Engineer: The target is the CTCK domain of Slit homolog 1 from Caenorhabditis elegans: CDKQKFRRHHIENECRSVDRIKIAECNGYCGGEQNCCTAVKKKQRKVKMICKNGTTKISTVHIIRQCQCEPTKSV

The starting binder is an antibody Fv, numbered sequentially along each chain: VH: EVQLVQSGAEVKKPGSSVKVSCKASGYIDDRLIIHWVRQAPGQGLEWIGEIIARLDKANYNQKFKDRATLTVDKSTSTAYMELSSLRSEDTAVYYCAREEYEDDSYIGMNIWGQGTLVTVSS VL: DIQMTQSPSSVSASVGDRVTITCKASQGIGNFLAWYQQKPGKSPKLLIYAGGNLVSGVPSRFSDSGSGTDFTLTISSLQPEDFATYFCQQILITPLTFGGGTKVEIK

Predicted starting complex, target first:
Amino acid sequence: CDKQKFRRHHIENECRSVDRIKIAECNGYCGGEQNCCTAVKKKQRKVKMICKNGTTKISTVHIIRQCQCEPTKSV
Amino acid sequence: EVQLVQSGAEVKKPGSSVKVSCKASGYIDDRLIIHWVRQAPGQGLEWIGEIIARLDKANYNQKFKDRATLTVDKSTSTAYMELSSLRSEDTAVYYCAREEYEDDSYIGMNIWGQGTLVTVSS
Amino acid sequence: DIQMTQSPSSVSASVGDRVTITCKASQGIGNFLAWYQQKPGKSPKLLIYAGGNLVSGVPSRFSDSGSGTDFTLTISSLQPEDFATYFCQQILITPLTFGGGTKVEIK
Repeated sequence: CDKQKFRRHHIENECRSVDRIKIAECNGYCGGEQNCCTAVKKKQRKVKMICKNGTTKISTVHIIRQCQCEPTKSV
Repeated sequence: EVQLVQSGAEVKKPGSSVKVSCKASGYIDDRLIIHWVRQAPGQGLEWIGEIIARLDKANYNQKFKDRATLTVDKSTSTAYMELSSLRSEDTAVYYCAREEYEDDSYIGMNIWGQGTLVTVSS
Repeated sequence: DIQMTQSPSSVSASVGDRVTITCKASQGIGNFLAWYQQKPGKSPKLLIYAGGNLVSGVPSRFSDSGSGTDFTLTISSLQPEDFATYFCQQILITPLTFGGGTKVEIK
């Protein structure tokens, strides 16, 4: 169970981030169907966005800081 | 250390144009975004617009959209604000300010130029 | 456009006083508000940015509170160097509008 990092534009509604940002996803085995590799710590990042109508705005993006195997929850 | 140094004071006649420069020195990253703000004598602060150097894209306060032009010369790290069709009410101190980031998260306009007085009179 | 309404327009206070300045946005801006101090003849100085974060070097007597539409700047014990004009600014979406300012004067 590992945190995998990417650089890509954050997209939100009609807006995309001005720059590519570091984001993460949790991936990997947790030793069976009873456990999932999930995000257990996140941080907020204030990201400048440019929108189709030409305005800019700031969005809050939650960035995964730590992944951990946790018991799988019922749907 | 980043500093913004603006061009000197100007006296202009109504109907003319002014072009104020704002030179950034020190370390400049890919996020050079310069805002322009003015302050008429005894008045508050008024946001004119911003320019995103990496995208060569400016956004304007609608009040100034038809008269203001924001540009950046990346080779000299110098931003410019040009205001045309000047009127007496355009008499103000014009500031440039740079956005700052900490840990890749937006802070705001933390670095300001010293201001440029533009006086419009007959 | 988001209008920023700042009050009071001025306040007379003595050294040691607690001073509170309010700022109201015409629509919700989350915590995307900045506070500036400006002394005569000088450029504005950023004091506090989004979420109550003090800029490095700003004294801890400065704090803010609020989110959404109603915000306050507090100076817990006014010092001689704090006599200045204070501005709020919404930093959520362009145009990045300022409040009208609050002048803090010696009583």

How does it sit?

Analyst: Every structure and binding effect here is computed, with nothing measured. The Fv lies against target strands rich in positive charge. VH E50 and E99 form salt bridges with target K48, and VH D103 with target K43. VH Y106 pairs backbone to backbone with target K46, as VL L92 and T94 do with target I58 and T56. VH R31 and R54 reach D19 in a target loop.

Engineer: In CDR-H3, VH D104 rests against target R45, while VL L92 in CDR-L3 bonds to target I58. Does VH D104I + VL L92R reduce affinity?

Analyst: Yes, predicted affinity falls sharply, so the start remains our baseline. The variant cannot be placed reliably on the target. Removing an acid and adding a base may suit this positive surface poorly, but neither swap can be blamed alone.

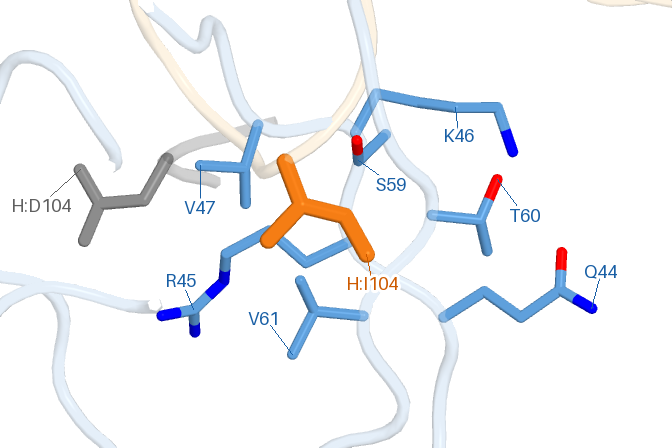
VH D104I is overlaid on the earlier pose near target R45, with the old side chain gray, the new one orange and target residues blue. Each close-up shows one of several predicted models, with close polar atoms joined by dashes; some don't hold up in repeat predictions, and the text doesn't count them.

Engineer: VH I33 in CDR-H1 lies against target K48. Should VH I33L be considered a gain-of-binding variant?

Analyst: No, the predicted effect is neutral. Leucine keeps that contact, plausibly because it is similarly sized and nonpolar. VH R31 still touches target D19 but loses its salt bridge.

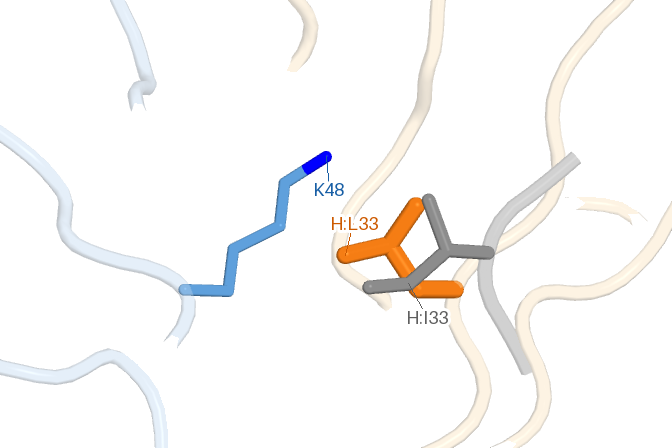
VH I33L is shown beside target K48.

Engineer: VL F32 in CDR-L1 covers target K46 and I58. After VL F32L, does the Fv bind more or less avidly?

Analyst: More avidly, the predictions suggest, and this becomes the baseline. Leucine keeps both contacts, and VL N31 gains a hydrogen bond to target K46. The smaller side chain may let its neighbor reach the lysine.

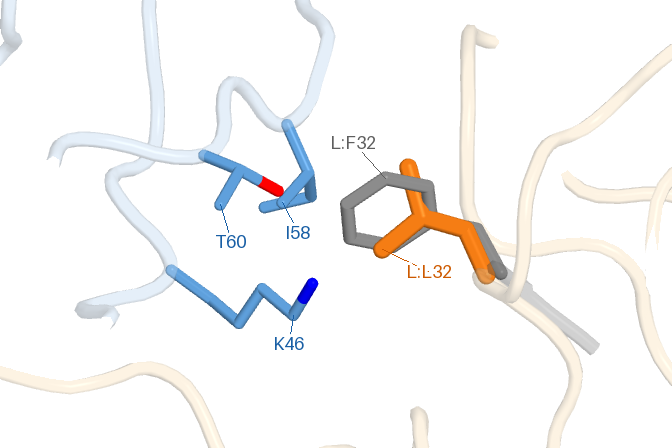
VL F32L is shown with target K46, I58 and T60.

Engineer: VL N31 now has that hydrogen bond, and VL I91 in CDR-L3 grazes target I58. Does VL N31D + VL I91Q reduce affinity?

Analyst: No, it raises predicted affinity, and both swaps join the baseline. VL D31 forms a salt bridge with target K46, while VL Q91 still only grazes target I58. The charge pair is a plausible cause, though the swaps are not separated.

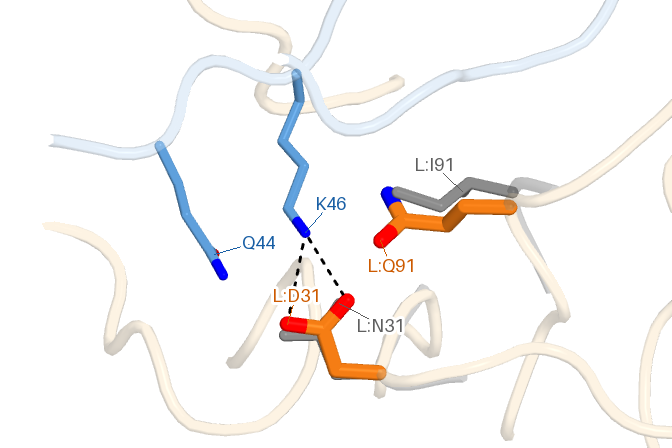
VL N31D + VL I91Q is shown with target Q44 and K46.

Engineer: VL L32 sits against target K46 and I58. Is VL L32W a gain-of-binding variant?

Analyst: No, it is predicted to lose binding heavily. Tryptophan touches both residues, but the bridge from VL D31 to target K46 disappears. As with phenylalanine, a bulky ring seems to obstruct the neighboring contact.

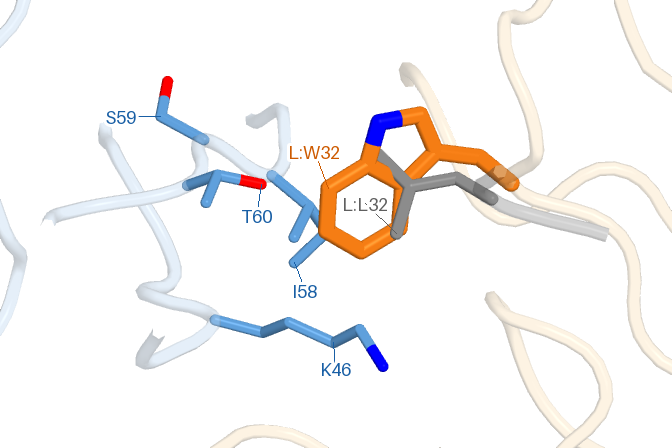
VL L32W is shown with target K46, I58, S59 and T60.

Engineer: VH E99 in CDR-H3 lies along target K48 and pairs with its charge, while VL L32 meets target K46 and I58. After VH E99W + VL L32Q, is binding more or less avid?

Analyst: Far less avid, as modelled. VH W99 touches target I58 instead, and VL Q32 keeps the leucine's partners. VH D103 gains a bridge to target K22, but VH R31 nears the like charge of target R7. Losing the K48 bridge may be costly, as may putting a polar amide against target I58.

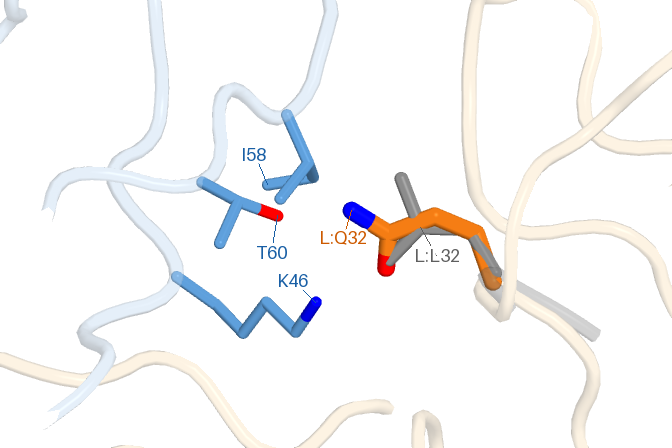
VL L32Q is shown with target K46, I58 and T60.

Engineer: VH R54 in CDR-H2 bridges to target D19 and bonds to the backbone of target V18. VL L92 pairs with target I58. Does VH R54S + VL L92D reduce affinity?

Analyst: No, predicted affinity stays about level. VH S54 only brushes target V18, and VH D103 loses its bridge to target K43. VL D92 keeps the backbone bond, which needs no particular side chain.

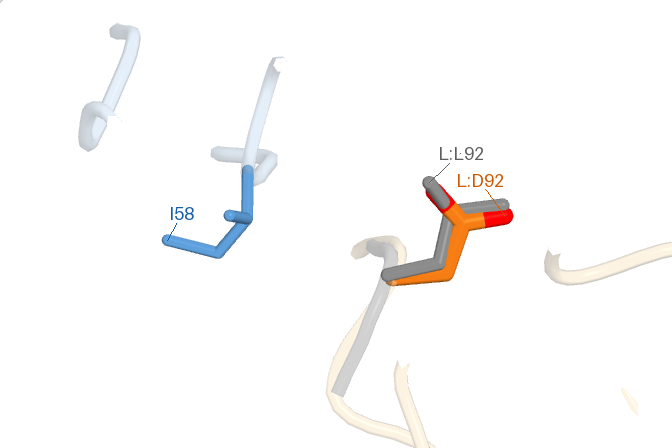
VL L92D is shown beside target I58.

Engineer: VH R54 holds target V18 and D19, and VH Y101 in CDR-H3 skims target K48. Should VH R54N + VH Y101I count as gaining binding?

Analyst: No, it is computed to be neutral. VH N54 has no stable partner, and VH I101 skims target D19. VH D103 and D104 leave target K43 and R45 for bridges to target K22 and R7, which may compensate.

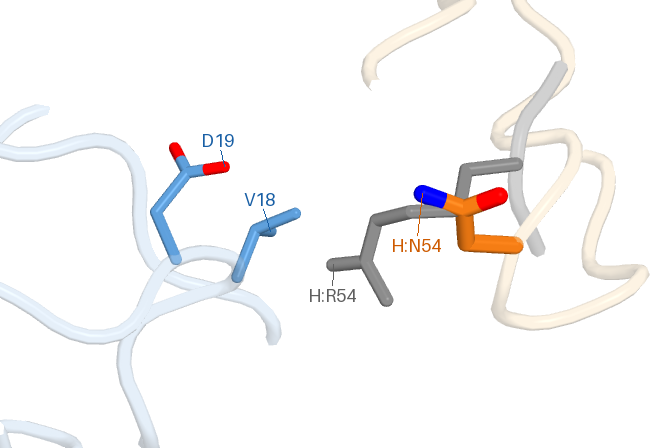
VH R54N is shown with target V18 and D19.

Engineer: VH I33 contacts target K48, and VH K57 in CDR-H2 leans on target I50. After VH I33Q + VH K57I, is binding more or less avid?

Analyst: Apparently neither; predicted binding looks unchanged. VH Q33 hardly reaches target K48, and VH R54 and D103 each lose a polar contact. VH I57 still meets target I50, so a hydrocarbon surface may suffice there.

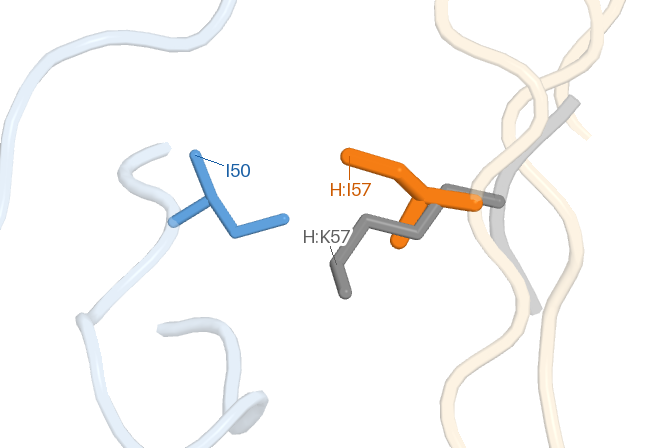
VH K57I is shown beside target I50.

Engineer: VH E50 in CDR-H2 bridges to target K48 and hydrogen-bonds to target T56. Does VH E50M reduce affinity?

Analyst: No, it leaves modelled affinity about as is. Methionine nestles against both residues, and VH N59 gains a bond to the backbone of target G54. Together these may offset the lost polar contacts.

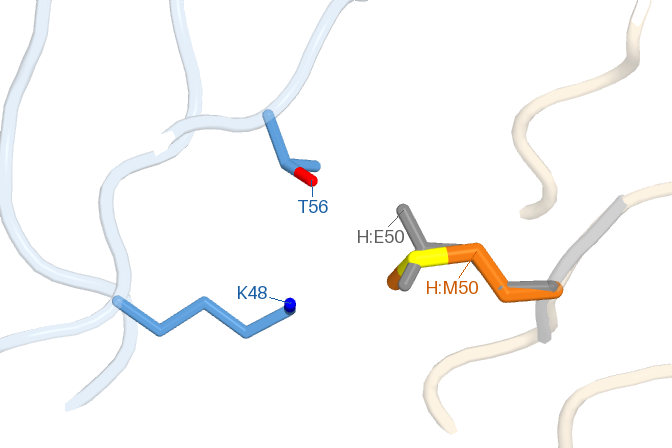
VH E50M is shown with target K48 and T56.

Engineer: VH R54 bridges to target D19, and VL D31 to target K46. Is VH R54L + VL D31R a gain-of-binding variant?

Analyst: No, a large loss is predicted. VH L54 only grazes the target loop, and VL R31 finds no lasting contact. The pose shifts, and CDR-H3 loses contacts with target K43, R45 and K48. Since other variants tolerate replacing VH R54, repulsion between VL R31 and target K46 is the likelier cause, though it is not isolated.

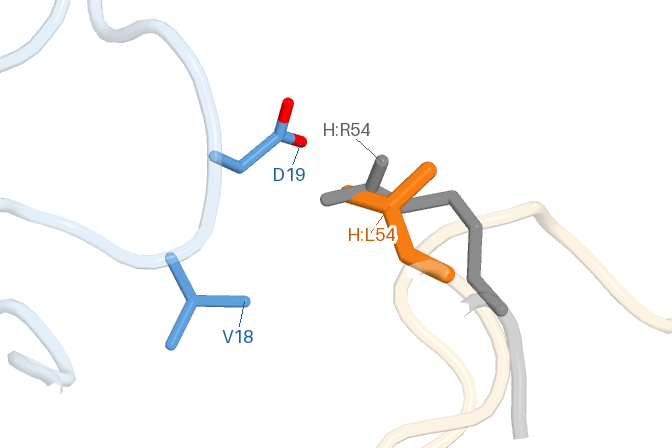
VH R54L is shown with target V18 and D19.

Engineer: VL L92 bonds through its backbone to target I58. After VL L92F, does the Fv bind more or less avidly?

Analyst: Neither, by prediction. Phenylalanine keeps the same bond, as aspartate does, suggesting that the backbone does the work here.

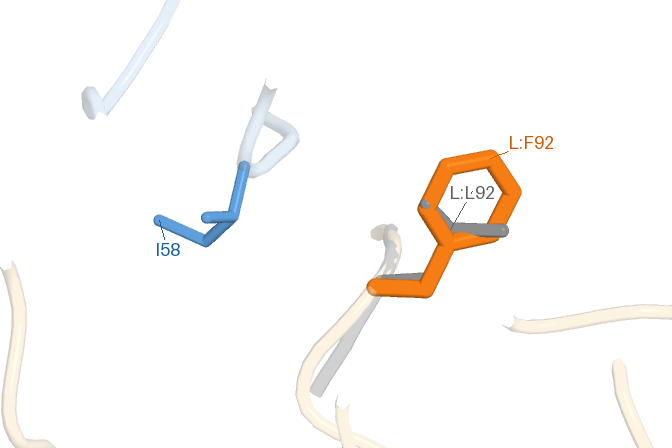
VL L92F is shown beside target I58.

Engineer: VH I33 touches target K48. VH S105 in CDR-H3 rests on target R45 and bonds to the backbone of target K46. Does VH I33T + VH S105D reduce affinity?

Analyst: No, computed affinity holds about steady. VH D105 keeps both contacts and adds a bridge to target R45. However, VH T33 scarcely meets target K48 and VH R31 loses its bridge to target D19, so gains and losses may cancel.

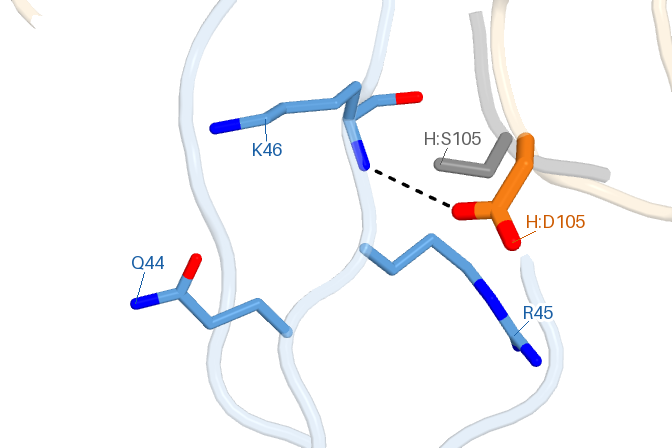
VH S105D is shown with target Q44, R45 and K46.

Engineer: VH Y101 skims target K48, and VH D103 bridges to target K43. Should VH Y101L + VH D103P be considered a gain?

Analyst: No, it loses predicted binding. VH L101 only brushes target D19 and K48, and VH P103 target R45. The K43 bridge goes, as does that of VH R31, and VH D104 and S105 come off target R45. Proline may distort CDR-H3, though either swap could contribute.

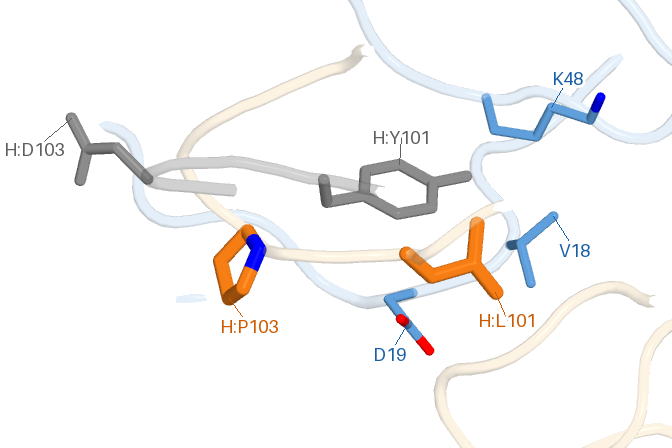
VH Y101L + VH D103P is shown with target V18, D19 and K48, the old binder overlaid on the new pose.

Engineer: VH N59 in CDR-H2 lightly touches target G54 and T56. After VH N59T, is binding more or less avid?

Analyst: Apparently neither; modelled binding is much the same. Threonine grazes those residues and target T55, probably too lightly to matter.

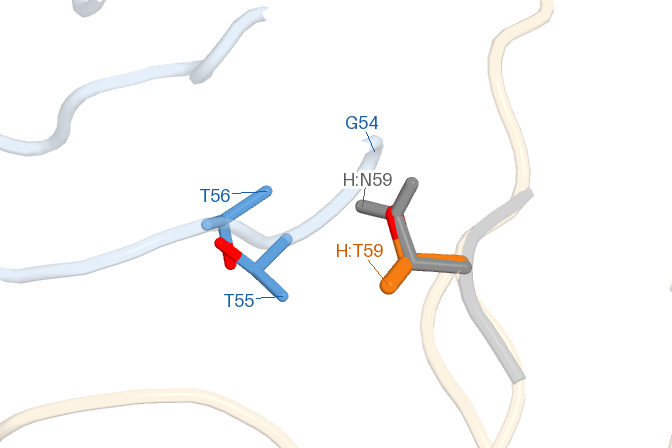
VH N59T is shown with target G54, T55 and T56.

Engineer: VH R54 engages target V18 and D19, and VH S105 engages target R45 and K46. Does VH R54N + VH S105N reduce affinity?

Analyst: No, affinity is expected to stay about the same. VH N54 hydrogen-bonds to target D19, and VH N105 preserves the serine's contacts. VH D103 and D104 add bridges to target K22 and R7, perhaps making up for the arginine's.

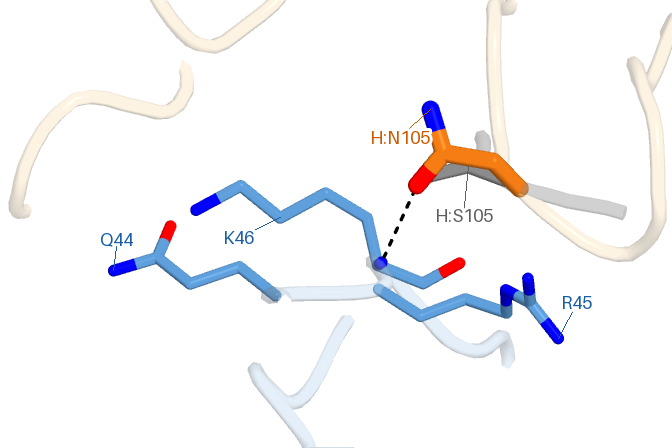
VH S105N is shown with target Q44, R45 and K46.

Engineer: Which design ranks best overall?

Analyst: The one carrying VL F32L + VL N31D + VL I91Q. Its predicted binding is far better than the start's, with moderate confidence in the interface. Its sequence is: VH: EVQLVQSGAEVKKPGSSVKVSCKASGYIDDRLIIHWVRQAPGQGLEWIGEIIARLDKANYNQKFKDRATLTVDKSTSTAYMELSSLRSEDTAVYYCAREEYEDDSYIGMNIWGQGTLVTVSS VL: DIQMTQSPSSVSASVGDRVTITCKASQGIGDLLAWYQQKPGKSPKLLIYAGGNLVSGVPSRFSDSGSGTDFTLTISSLQPEDFATYFCQQQLITPLTFGGGTKVEIK

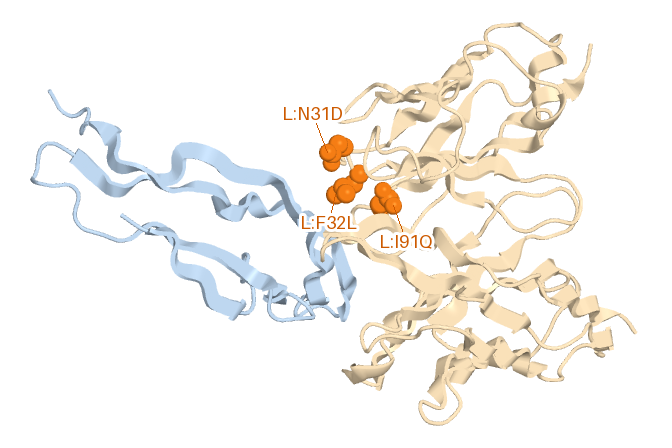
The final complex shows the target in pale blue, the binder in pale orange and the changed side chains as orange spheres.

Engineer: What does this target want from a binder?

Analyst: The predictions favor acids facing its lysines: VL D31 at target K46, VH E99 at target K48 and VH D103 at target K43, although that evidence comes largely from paired swaps. At VL 32, against target K46 and I58, they prefer leucine to an aromatic ring. Backbone bonds from VH Y106, VL L92 and VL T94 align the Fv with the target strands.

Not every salt bridge appears necessary, since VH 50 accepts methionine and VH 54 accepts small polar residues. The predictions argue against bulk at VL 32 and, less cleanly, against arginine at VL 31 or 92, hydrophobic replacements for VH E99 or D104, and proline at VH 103.